The target is a DUF2849 domain-containing protein from Albimonas.

Target sequence: MAKTFKPVVLTANALEGGEAVWWTGAGWSPRFAEACPARSDDEARMFETLGMAPLFERMVVGPYLAEVEMTEQGLVPGSRREAIRADAAPTFDYLVGAGAREKAA

Starting antibody Fv, with VH and VL each numbered sequentially: VH: QVQLVQSGAEVKKPGSSVKVSCKASGYTSKHYLLEWVRQAPGQGLEWMGIILSFGNVLDYNQRFKGRVTITADESTSTAYMELSSLRSEDTAVYYCARHNYESFYYIDLWGQGTLVTVSS VL: DIVMTQTPLSLSVTPGQPASISCRSSQSLLSRSGKTQLHWYLQKPGQSPQLLIYELSNRASGVPDRFSGSGSGTDFTLKISRVEAEDVGVYYCMQWIELPLTFGQGTKLEIK

The two are predicted to dock like this:
């Protein structure tokens, strides 16, 4: 196997509702498909640092990097646990956390 | 030397818009958290908004009621702040500022500031 | 929003004498990492603000040891053990625990 970085997404659970959320690059979304993948070690370190930033401590709990696969159909969760978490999304769009002034601009 | 270099001073008429640039120069990390802060003459610091260097705004100060737009161009290491519908009370020095890359806990670098004067 | 309140707003000090600036937050600034997210900035006349103290008590690089920060809970203090002419300017506390980011009103330090 060539030395390639495994893509990851930054994920956590919403503080208020407890649902799984993923970092979109602009906020936290309950929809896995909106997740922003990190595609290099440098980007993954940035996401890890960002997840631990104090600005998010009162919005989400338990931030961590989760592996994903990039397919022709989009991002796919890299484990069964993450697939289950992704399937639990609410039926409406919203962003949890910083940056979101309006739903799904 | 890492520095944030802002565009020059501007004089604007009420009702117009201004766009201030902030370019990171030197041997810098590709990714950082950057914010805009302004200071009216003789007054304190007022936070305007914060953006990740990938071009994704994390939040704006509601006091600007949608008049502020912050963007970033990753390829040129340049961030922008645009303030629309200018009023005389928008006369201020506008700063860009960067958070420490390793922790994101505090601002460790400020631009030189850009004076924007709004007058008839 | 976390309100940051500084006192005094203005301070005149004889050179060589100590100075003390207070900052109070409307909420705790303790992060889950155990660090207090209270930071101090100095804006010298005609300059941009510069980092002075980060995470309550750590001096930024190049900051003289006559500057010290302390506090707990919601009450914080910046002390200058012996004020020098180069210390003139406006001192701001800032919280970085939640958005929106907020600053104290500033404390102007002058030499008598």
């Amino acid at each position: 196997m060539a030395k390639t970085f495994k893509p990851v997404v930054l994920t956590a659970n919403a503080l208020e509702g407890g649902e799984a959320v993923w970092w979109t690059g602009a906020g936290w979304s309950p929809r896995f498909a909106e997740a922003c993948p990190a595609r290099s070690d440098d980007e993954a370190r940035m996401f890890e640092t960002l997840g631990m930033a104090p600005l998010f401590e009162r919005m989400v709990v338990g931030p961590y990097l989760a592996e994903v696969e990039m397919t022709e159909q989009g991002l796919v969760p890299g484990s069964r646990r993450e697939a289950i978490r992704a399937d639990a999304a609410p039926t409406f769009d919203y962003l949890v956390g910083a940056g979101a002034r309006e739903k799904a601009a | 030397q890492v520095q944030l270099v802002q565009s020059g001073a501007e004089v604007k008429k009420p009702g117009s818009s201004v766009k201030v640039s902030c370019k990171a120069s030197g041997y810098t990390s590709k990714h950082y958290l950057l914010e805009w802060v302004r200071q009216a003459p003789g007054q304190g610091l007022e936070w305007m908004g914060i953006i990740l260097s990938f071009g994704n705004v994390l939040d704006y100060n509601q006091r600007f009621k949608g008049r502020v737009t912050i963007t970033a161009d990753e390829s040129t290491s340049t961030a922008y702040m645009e303030l629309s519908s200018l009023r005389s009370e928008d006369t201020a020095v506008y700063y860009c500022a960067r958070h420490n890359y390793e922790s994101f806990y505090y601002i460790d670098l400020w631009g030189q500031g850009t004076l924007v004067t709004v007058s008839s | 929003d976390i309100v940051m309140t500084q006192t005094p707003l203005s301070l005149s000090v004889t050179p060589g004498q100590p100075a003390s600036i207070s900052c109070r937050s409307s909420q705790s600034l303790l992060s889950r990492s155990g660090k207090t997210q209270l930071h101090w900035y100095l804006q010298k006349p005609g300059q941009s603000p510069q980092l002075l103290i980060y995470e309550l008590s750590n001096r930024a690089s190049g900051v003289p040891d006559r500057f010290s920060g302390s506090g707990s809970g919601t009450d914080f203090t910046l002390k200058i053990s012996r004020v020098e002419a180069e210390d003139v300017g406006v001192y701001y506390c800032m919280q970085w625990i939640e958005l929106p980011l907020t600053f104290g009103q500033g404390t102007k330090l002058e030499i008598k």

All the structures and binding outcomes here are predicted, and none has been measured.

The first variant, VL I97V in CDR-L3, leaves predicted binding about the same. VL Ile97 rests against target Arg58, whereas valine, one carbon shorter, only grazes that residue and nearby Pro54 and Leu55. Elsewhere VH Phe104 picks up target Leu50 and VL Leu99 lets go of target Ala98. These small shifts apparently balance, and the starting design remains the running best.

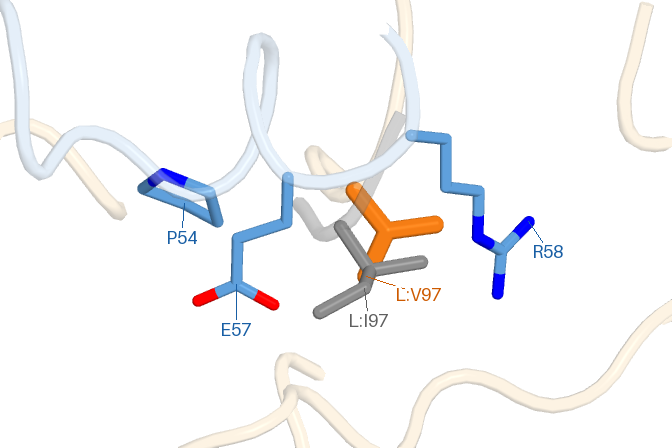
VL I97V near target Pro54, Glu57 and Arg58, with the old side chain in gray, the new one in orange and target residues in blue. In every panel, a dashed line is a polar contact in that particular model; the discussion ignores those that don't recur across predictions.

Pairing VH F54L with VL E98R also makes no real difference to predicted binding. In CDR-H2, leucine leans on target Met46 where phenylalanine meets Phe47. In CDR-L3, the charge reversal replaces a salt bridge to target Arg58 with contact between like charges, which should be unfavorable. New contacts may compensate, since VH His31 reaches target Glu43 and VH Tyr105 hydrogen-bonds to the backbone of target Met52. Neither change is kept.

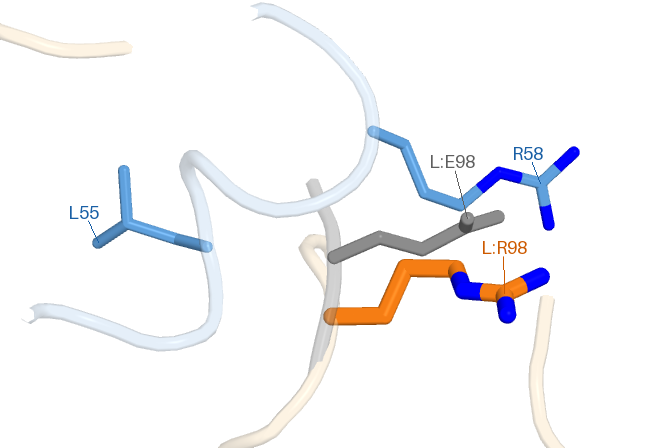
VL E98R beside target Leu55 and Arg58.

With VH L52I/VL S31Y, predicted binding is again level with the start. The pose shifts, however: in CDR-H2, VH Leu52 lies against target Met46 and Leu50, while isoleucine sits by Trp23, Ala26 and Phe56. The new CDR-L1 tyrosine covers target Pro54 and Glu57 and bonds to the Met52 backbone, but VL Gln27 and Ser28 lose their hydrogen bonds to target Arg58. It looks like an even trade, and the running best stands.

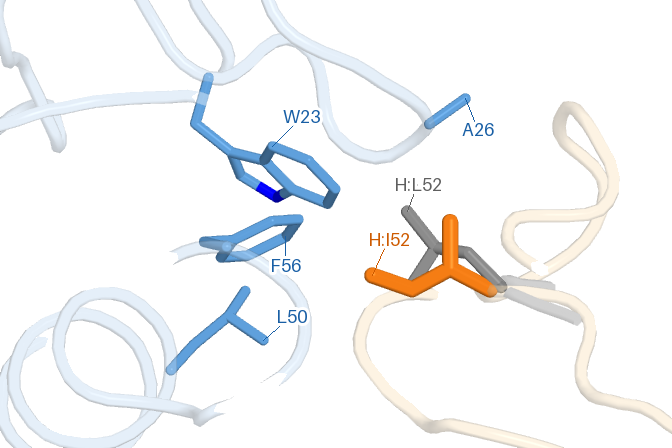
VH L52I with target Trp23, Ala26, Leu50 and Phe56, the old binder laid onto the new pose.

VH L58I, in CDR-H2, is predicted to neither strengthen nor weaken binding. The leucine touches target Trp23 and shares a backbone hydrogen bond with target Gly99. Isoleucine gives these up for contact with target Leu55, and the bond from VL Ser28 to target Arg58 also goes. Either isomer seems able to find a hydrophobic partner here, and leucine stays.

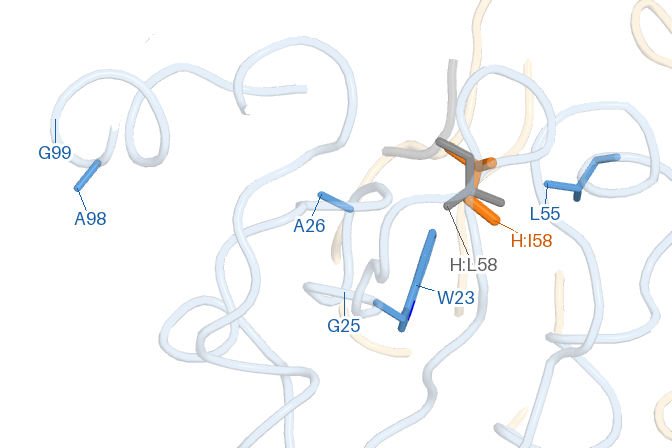
VH L58I among target Trp23, Gly25, Ala26, Leu55, Ala98 and Gly99.

VH F54N is predicted to strengthen binding. The aromatic contact with target Phe47 gives way to a hydrogen bond to Glu43 and contact with Met46, both on a target helix. VH His31 also closes on target Glu43, and VH Phe104 on target Leu50. The earlier leucine reaches Met46 too but cannot hydrogen-bond through its side chain, so the amide probably suits this partly acidic surface better. This variant becomes the running best.

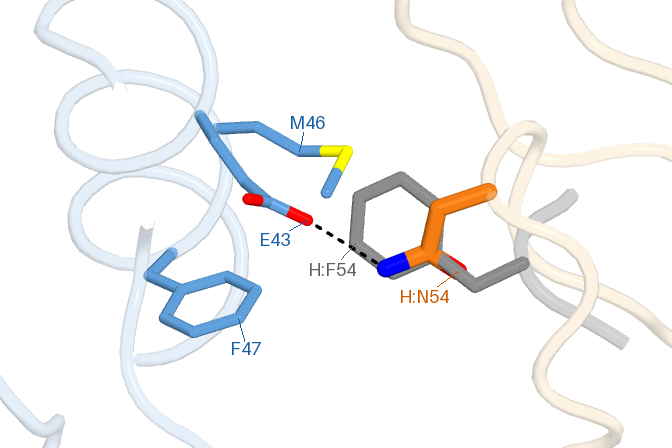
VH F54N with target Glu43, Met46 and Phe47.

On that background, predicted binding is weaker for VL Q37D/L101F. VL Gln37 in CDR-L1 lies against target Pro54, which the shorter, charged aspartate hardly reaches. Phenylalanine in CDR-L3 makes fuller contact with target Leu55 than leucine does, yet VH Asn54 loses its hydrogen bond to target Glu43. Either the charge beside a nonpolar ring or the added bulk could be responsible, and both changes are dropped.

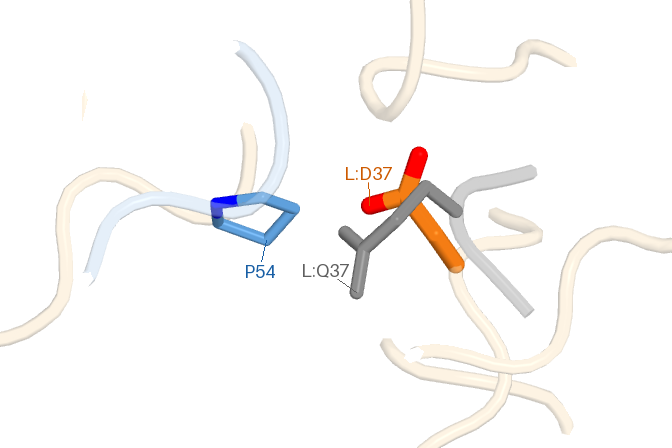
VL Q37D next to target Pro54.

VH Y105L/VL W96Q is likewise predicted to weaken binding. VH Tyr105 in CDR-H3 bonds to the backbone of target Met52 and touches Ala53 and Pro54, while leucine makes no such bond and settles against target Thr49 and Ala53. In CDR-L3, glutamine gives up the tryptophan's contact with target Leu55 and only brushes Pro54. The bond from VH Asn54 to target Glu43 disappears again. This variant cannot tell us which change costs more, and it is set aside.

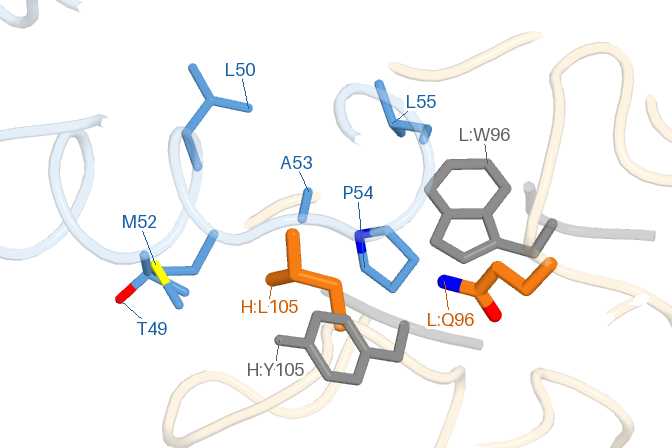
VH Y105L/VL W96Q with target Thr49, Leu50, Met52, Ala53, Pro54 and Leu55.

The single change VL L99D makes predicted binding far weaker. In the running best, this CDR-L3 leucine sits against target Leu55. With aspartate the complex cannot be placed reliably, so there are no new contacts to interpret. A likely cause is the cost of stripping water from a carboxylate to set it against a hydrophobic side chain. Leucine is retained.

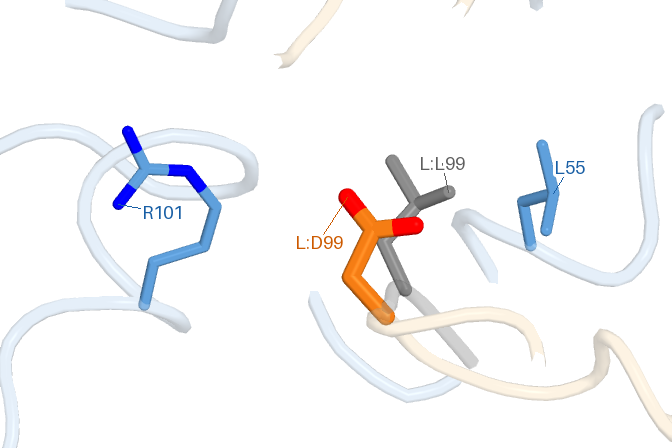
VL L99D laid onto the earlier design's pose, near target Leu55 and Arg101.

For VH Y101P/VL S31L, predicted binding is stronger. VH Tyr101 in CDR-H3 has no steady target contact in the running best, and proline just skims target Thr49. In CDR-L1, leucine turns the serine's glancing approach to target Pro54 and Glu57 into proper packing, although VL Arg32 loses its bond to the backbone of target Val60. The leucine is the more visible explanation, but proline may also help by stiffening its loop. The pair is carried forward together as the running best.

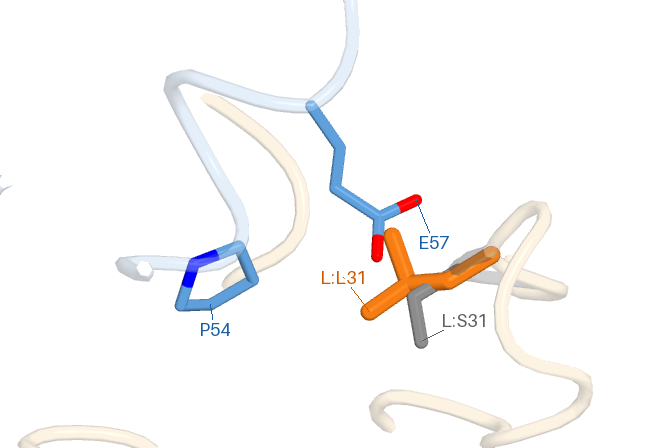
VL S31L beside target Pro54 and Glu57.

Tried alone, VL W96Q leaves predicted binding essentially unchanged. The indole's contacts with target Pro54 and Leu55 become marginal with glutamine, and VH Tyr105 loses its bond to target Met52. CDR-L1 may make up the difference, as VL Leu31 reaches target Arg58 and the VL Ser33 backbone bonds to target Glu57. This hints that the earlier double change suffers from VH Y105L or from the combination, though the background differs. Tryptophan stays.

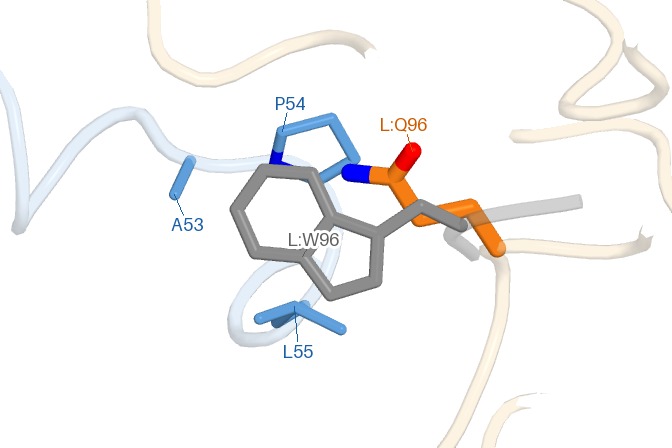
VL W96Q with target Ala53, Pro54 and Leu55.

VH H31L/F104H is predicted to weaken binding greatly. In the running best, VH His31 of CDR-H1 contacts target Asp42, Glu43 and Met46, and VH Phe104 of CDR-H3 covers target Met46, Thr49 and Leu50. The variant yields no trustworthy pose. It puts a hydrocarbon by the acidic end of the helix and a polar ring by its hydrophobic face, and either mismatch could be to blame. Neither change is adopted.

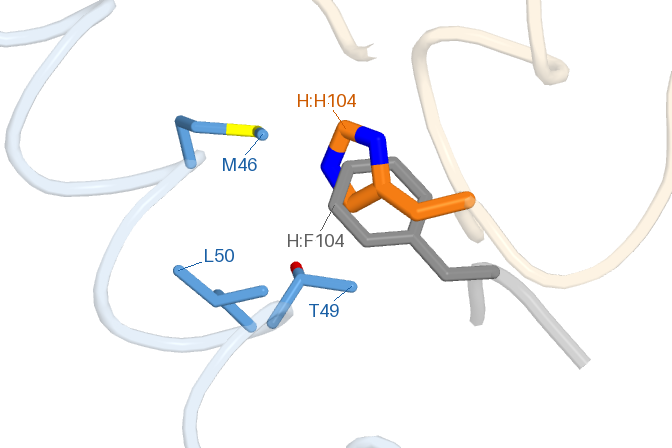
VH F104H with target Met46, Thr49 and Leu50.

With VL L99Y, predicted binding is weaker. Tyrosine still lies against target Leu55, and VL Arg32 even regains its bond to the backbone of target Val60, so the contacts do not explain the loss. Taken with the aspartate result, it suggests that this site prefers a moderately sized aliphatic side chain. The running best keeps its leucine.

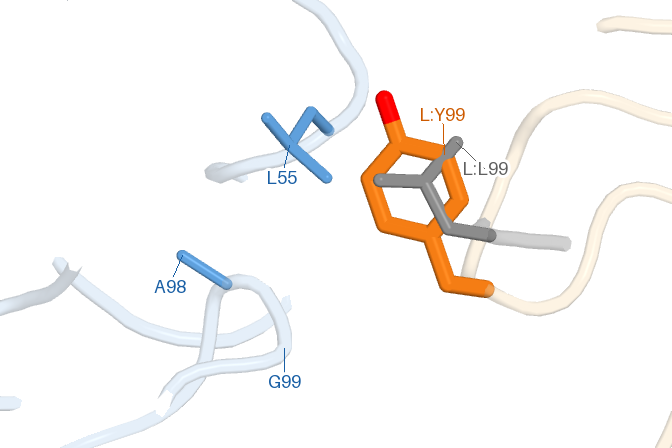
VL L99Y near target Leu55, Ala98 and Gly99.

VH L52I, this time by itself, is predicted to weaken binding. Leucine spans target Met46 and Leu50, but isoleucine holds only Met46. Nearby, VH Asn54 comes away from target Met46, while VH Asn56 gains a bond to the backbone of target Gly25. Branching close to the main chain probably fits this helical face less well, which would agree with isoleucine leaving it in the earlier, shifted pose. The change is not kept.

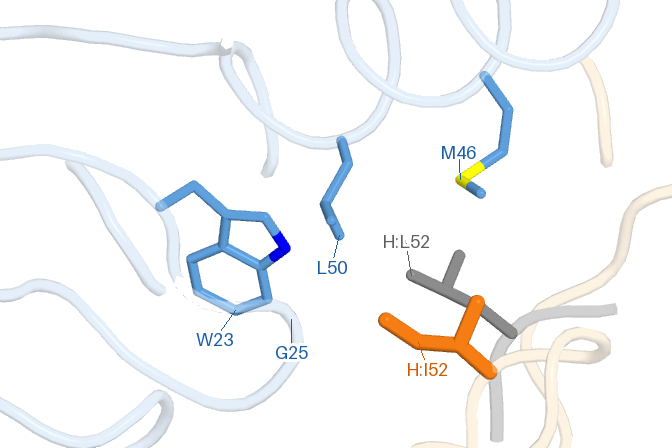
VH L52I among target Trp23, Gly25, Met46 and Leu50.

VH Y105S gives stronger predicted binding. Serine keeps the contact with target Pro54 while giving up the tyrosine's hydrogen bond to the target Met52 backbone. The gains appear in CDR-L1, where VL Leu31 extends to target Arg58 and the VL Ser33 backbone bonds to target Glu57. Removing the large ring may let that loop seat more closely. This variant is now the running best.

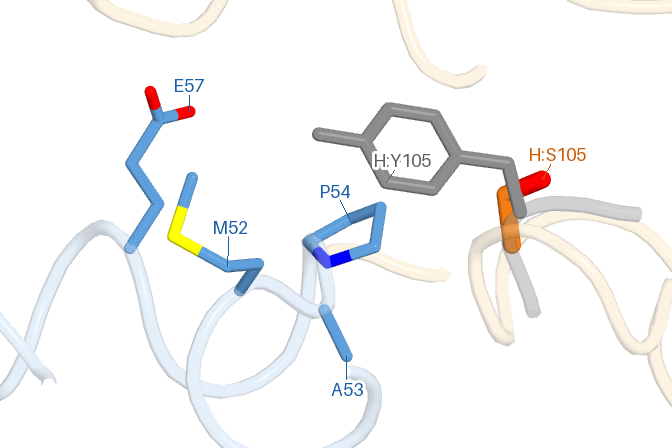
VH Y105S with target Met52, Ala53, Pro54 and Glu57.

Predicted binding holds steady with VH S103L/VL R32N. VH Ser103 in CDR-H3 is only loosely near target Thr49, Ala53 and Pro54, and leucine finds a definite contact with target Met52. In CDR-L1, VL Arg32 lies along target Glu57 and bonds to its backbone, whereas asparagine scarcely reaches it. A gain on one chain may cancel a loss on the other, and neither change goes forward.

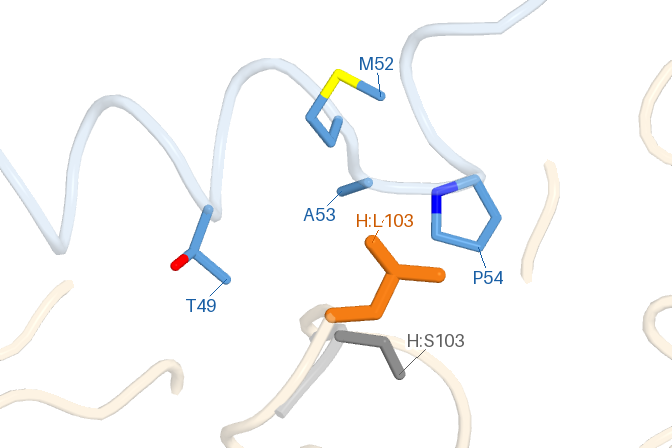
VH S103L with target Thr49, Met52, Ala53 and Pro54, the old binder laid onto the new pose.

VL R32H/S33N has no appreciable effect on predicted binding. Histidine still lies against target Glu57 and hydrogen-bonds to it through its own backbone, and asparagine preserves the backbone bond that serine makes to the same residue. Main-chain bonds depend little on side-chain identity, which may account for the tolerance. The running best is unchanged.

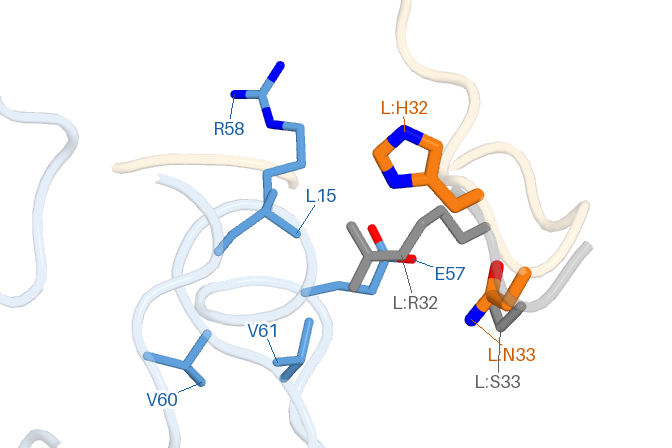
VL R32H/S33N near target Leu15, Glu57, Arg58, Val60 and Val61.

VH S105F is predicted to weaken binding. Phenylalanine touches target Ala53 as well as Pro54, but VL Leu31 loses target Arg58, a contact that appears when serine replaces tyrosine. Both aromatic residues thus fare worse than serine here, plausibly because a bulky ring hinders the approach of CDR-L1. Serine is retained.

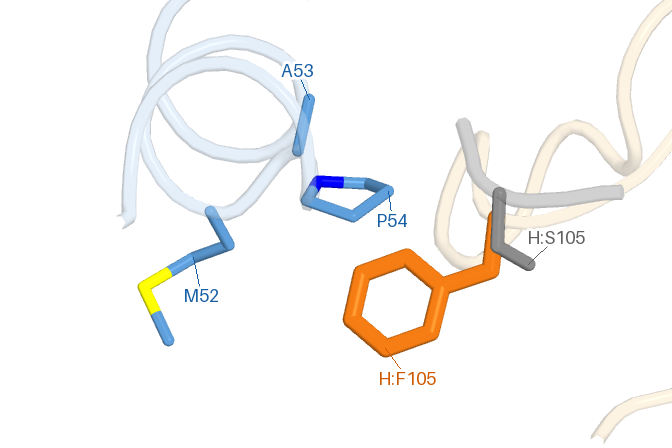
VH S105F beside target Met52, Ala53 and Pro54.

The best design overall carries VH F54N/Y101P/Y105S and VL S31L. Its predicted binding is far stronger than that of the starting design, and its interface is modelled with confidence.

Final sequence: VH: QVQLVQSGAEVKKPGSSVKVSCKASGYTSKHYLLEWVRQAPGQGLEWMGIILSNGNVLDYNQRFKGRVTITADESTSTAYMELSSLRSEDTAVYYCARHNPESFSYIDLWGQGTLVTVSS VL: DIVMTQTPLSLSVTPGQPASISCRSSQSLLLRSGKTQLHWYLQKPGQSPQLLIYELSNRASGVPDRFSGSGSGTDFTLKISRVEAEDVGVYYCMQWIELPLTFGQGTKLEIK

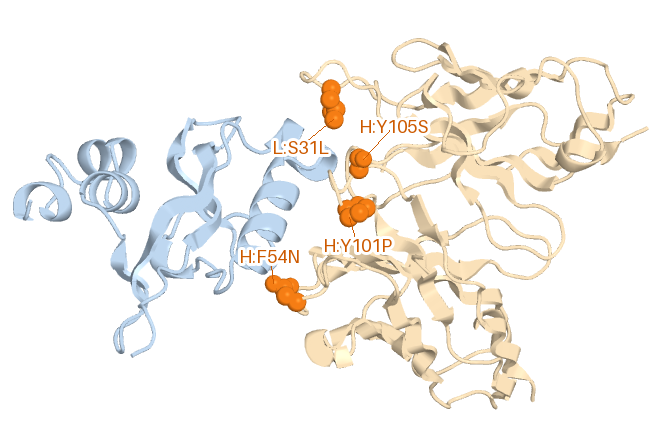
The whole final complex, with the target in pale blue, the binder in pale orange and the side chains that differ from the start as orange spheres.

The predictions favor a binder that engages two helical patches on this target. The patch from Asp42 to Leu50 belongs to VH. Its acidic end is met by polar side chains, VH His31 and the hydrogen-bonding VH Asn54, while target Met46 and Leu50 are covered by hydrophobic ones, VH Leu52 and Phe104. Single changes support VH Asn54 and Leu52, whereas VH His31 and Phe104 are tested only together.

The target patch from Pro54 to Arg58 belongs mostly to VL. Here the predictions favor VL Leu99 against target Leu55 and a small residue, VH Ser105, beside target Pro54. VL Leu31 spreads across the patch, though it shares its credit with VH Pro101, and VL Gln37 is worth keeping on the evidence of a paired change. There appears to be more freedom at VL positions 32, 33 and 96 to 98 and at VH position 58.

The changes to avoid are aspartate above all, and also tyrosine, at VL position 99, isoleucine alone at VH position 52, aromatic bulk at VH position 105, and swapping the polar and hydrophobic characters of VH positions 31 and 104 together. In these models, a side chain that matches the local chemistry and leaves its neighbors room tends to do better than one that simply touches more of the target.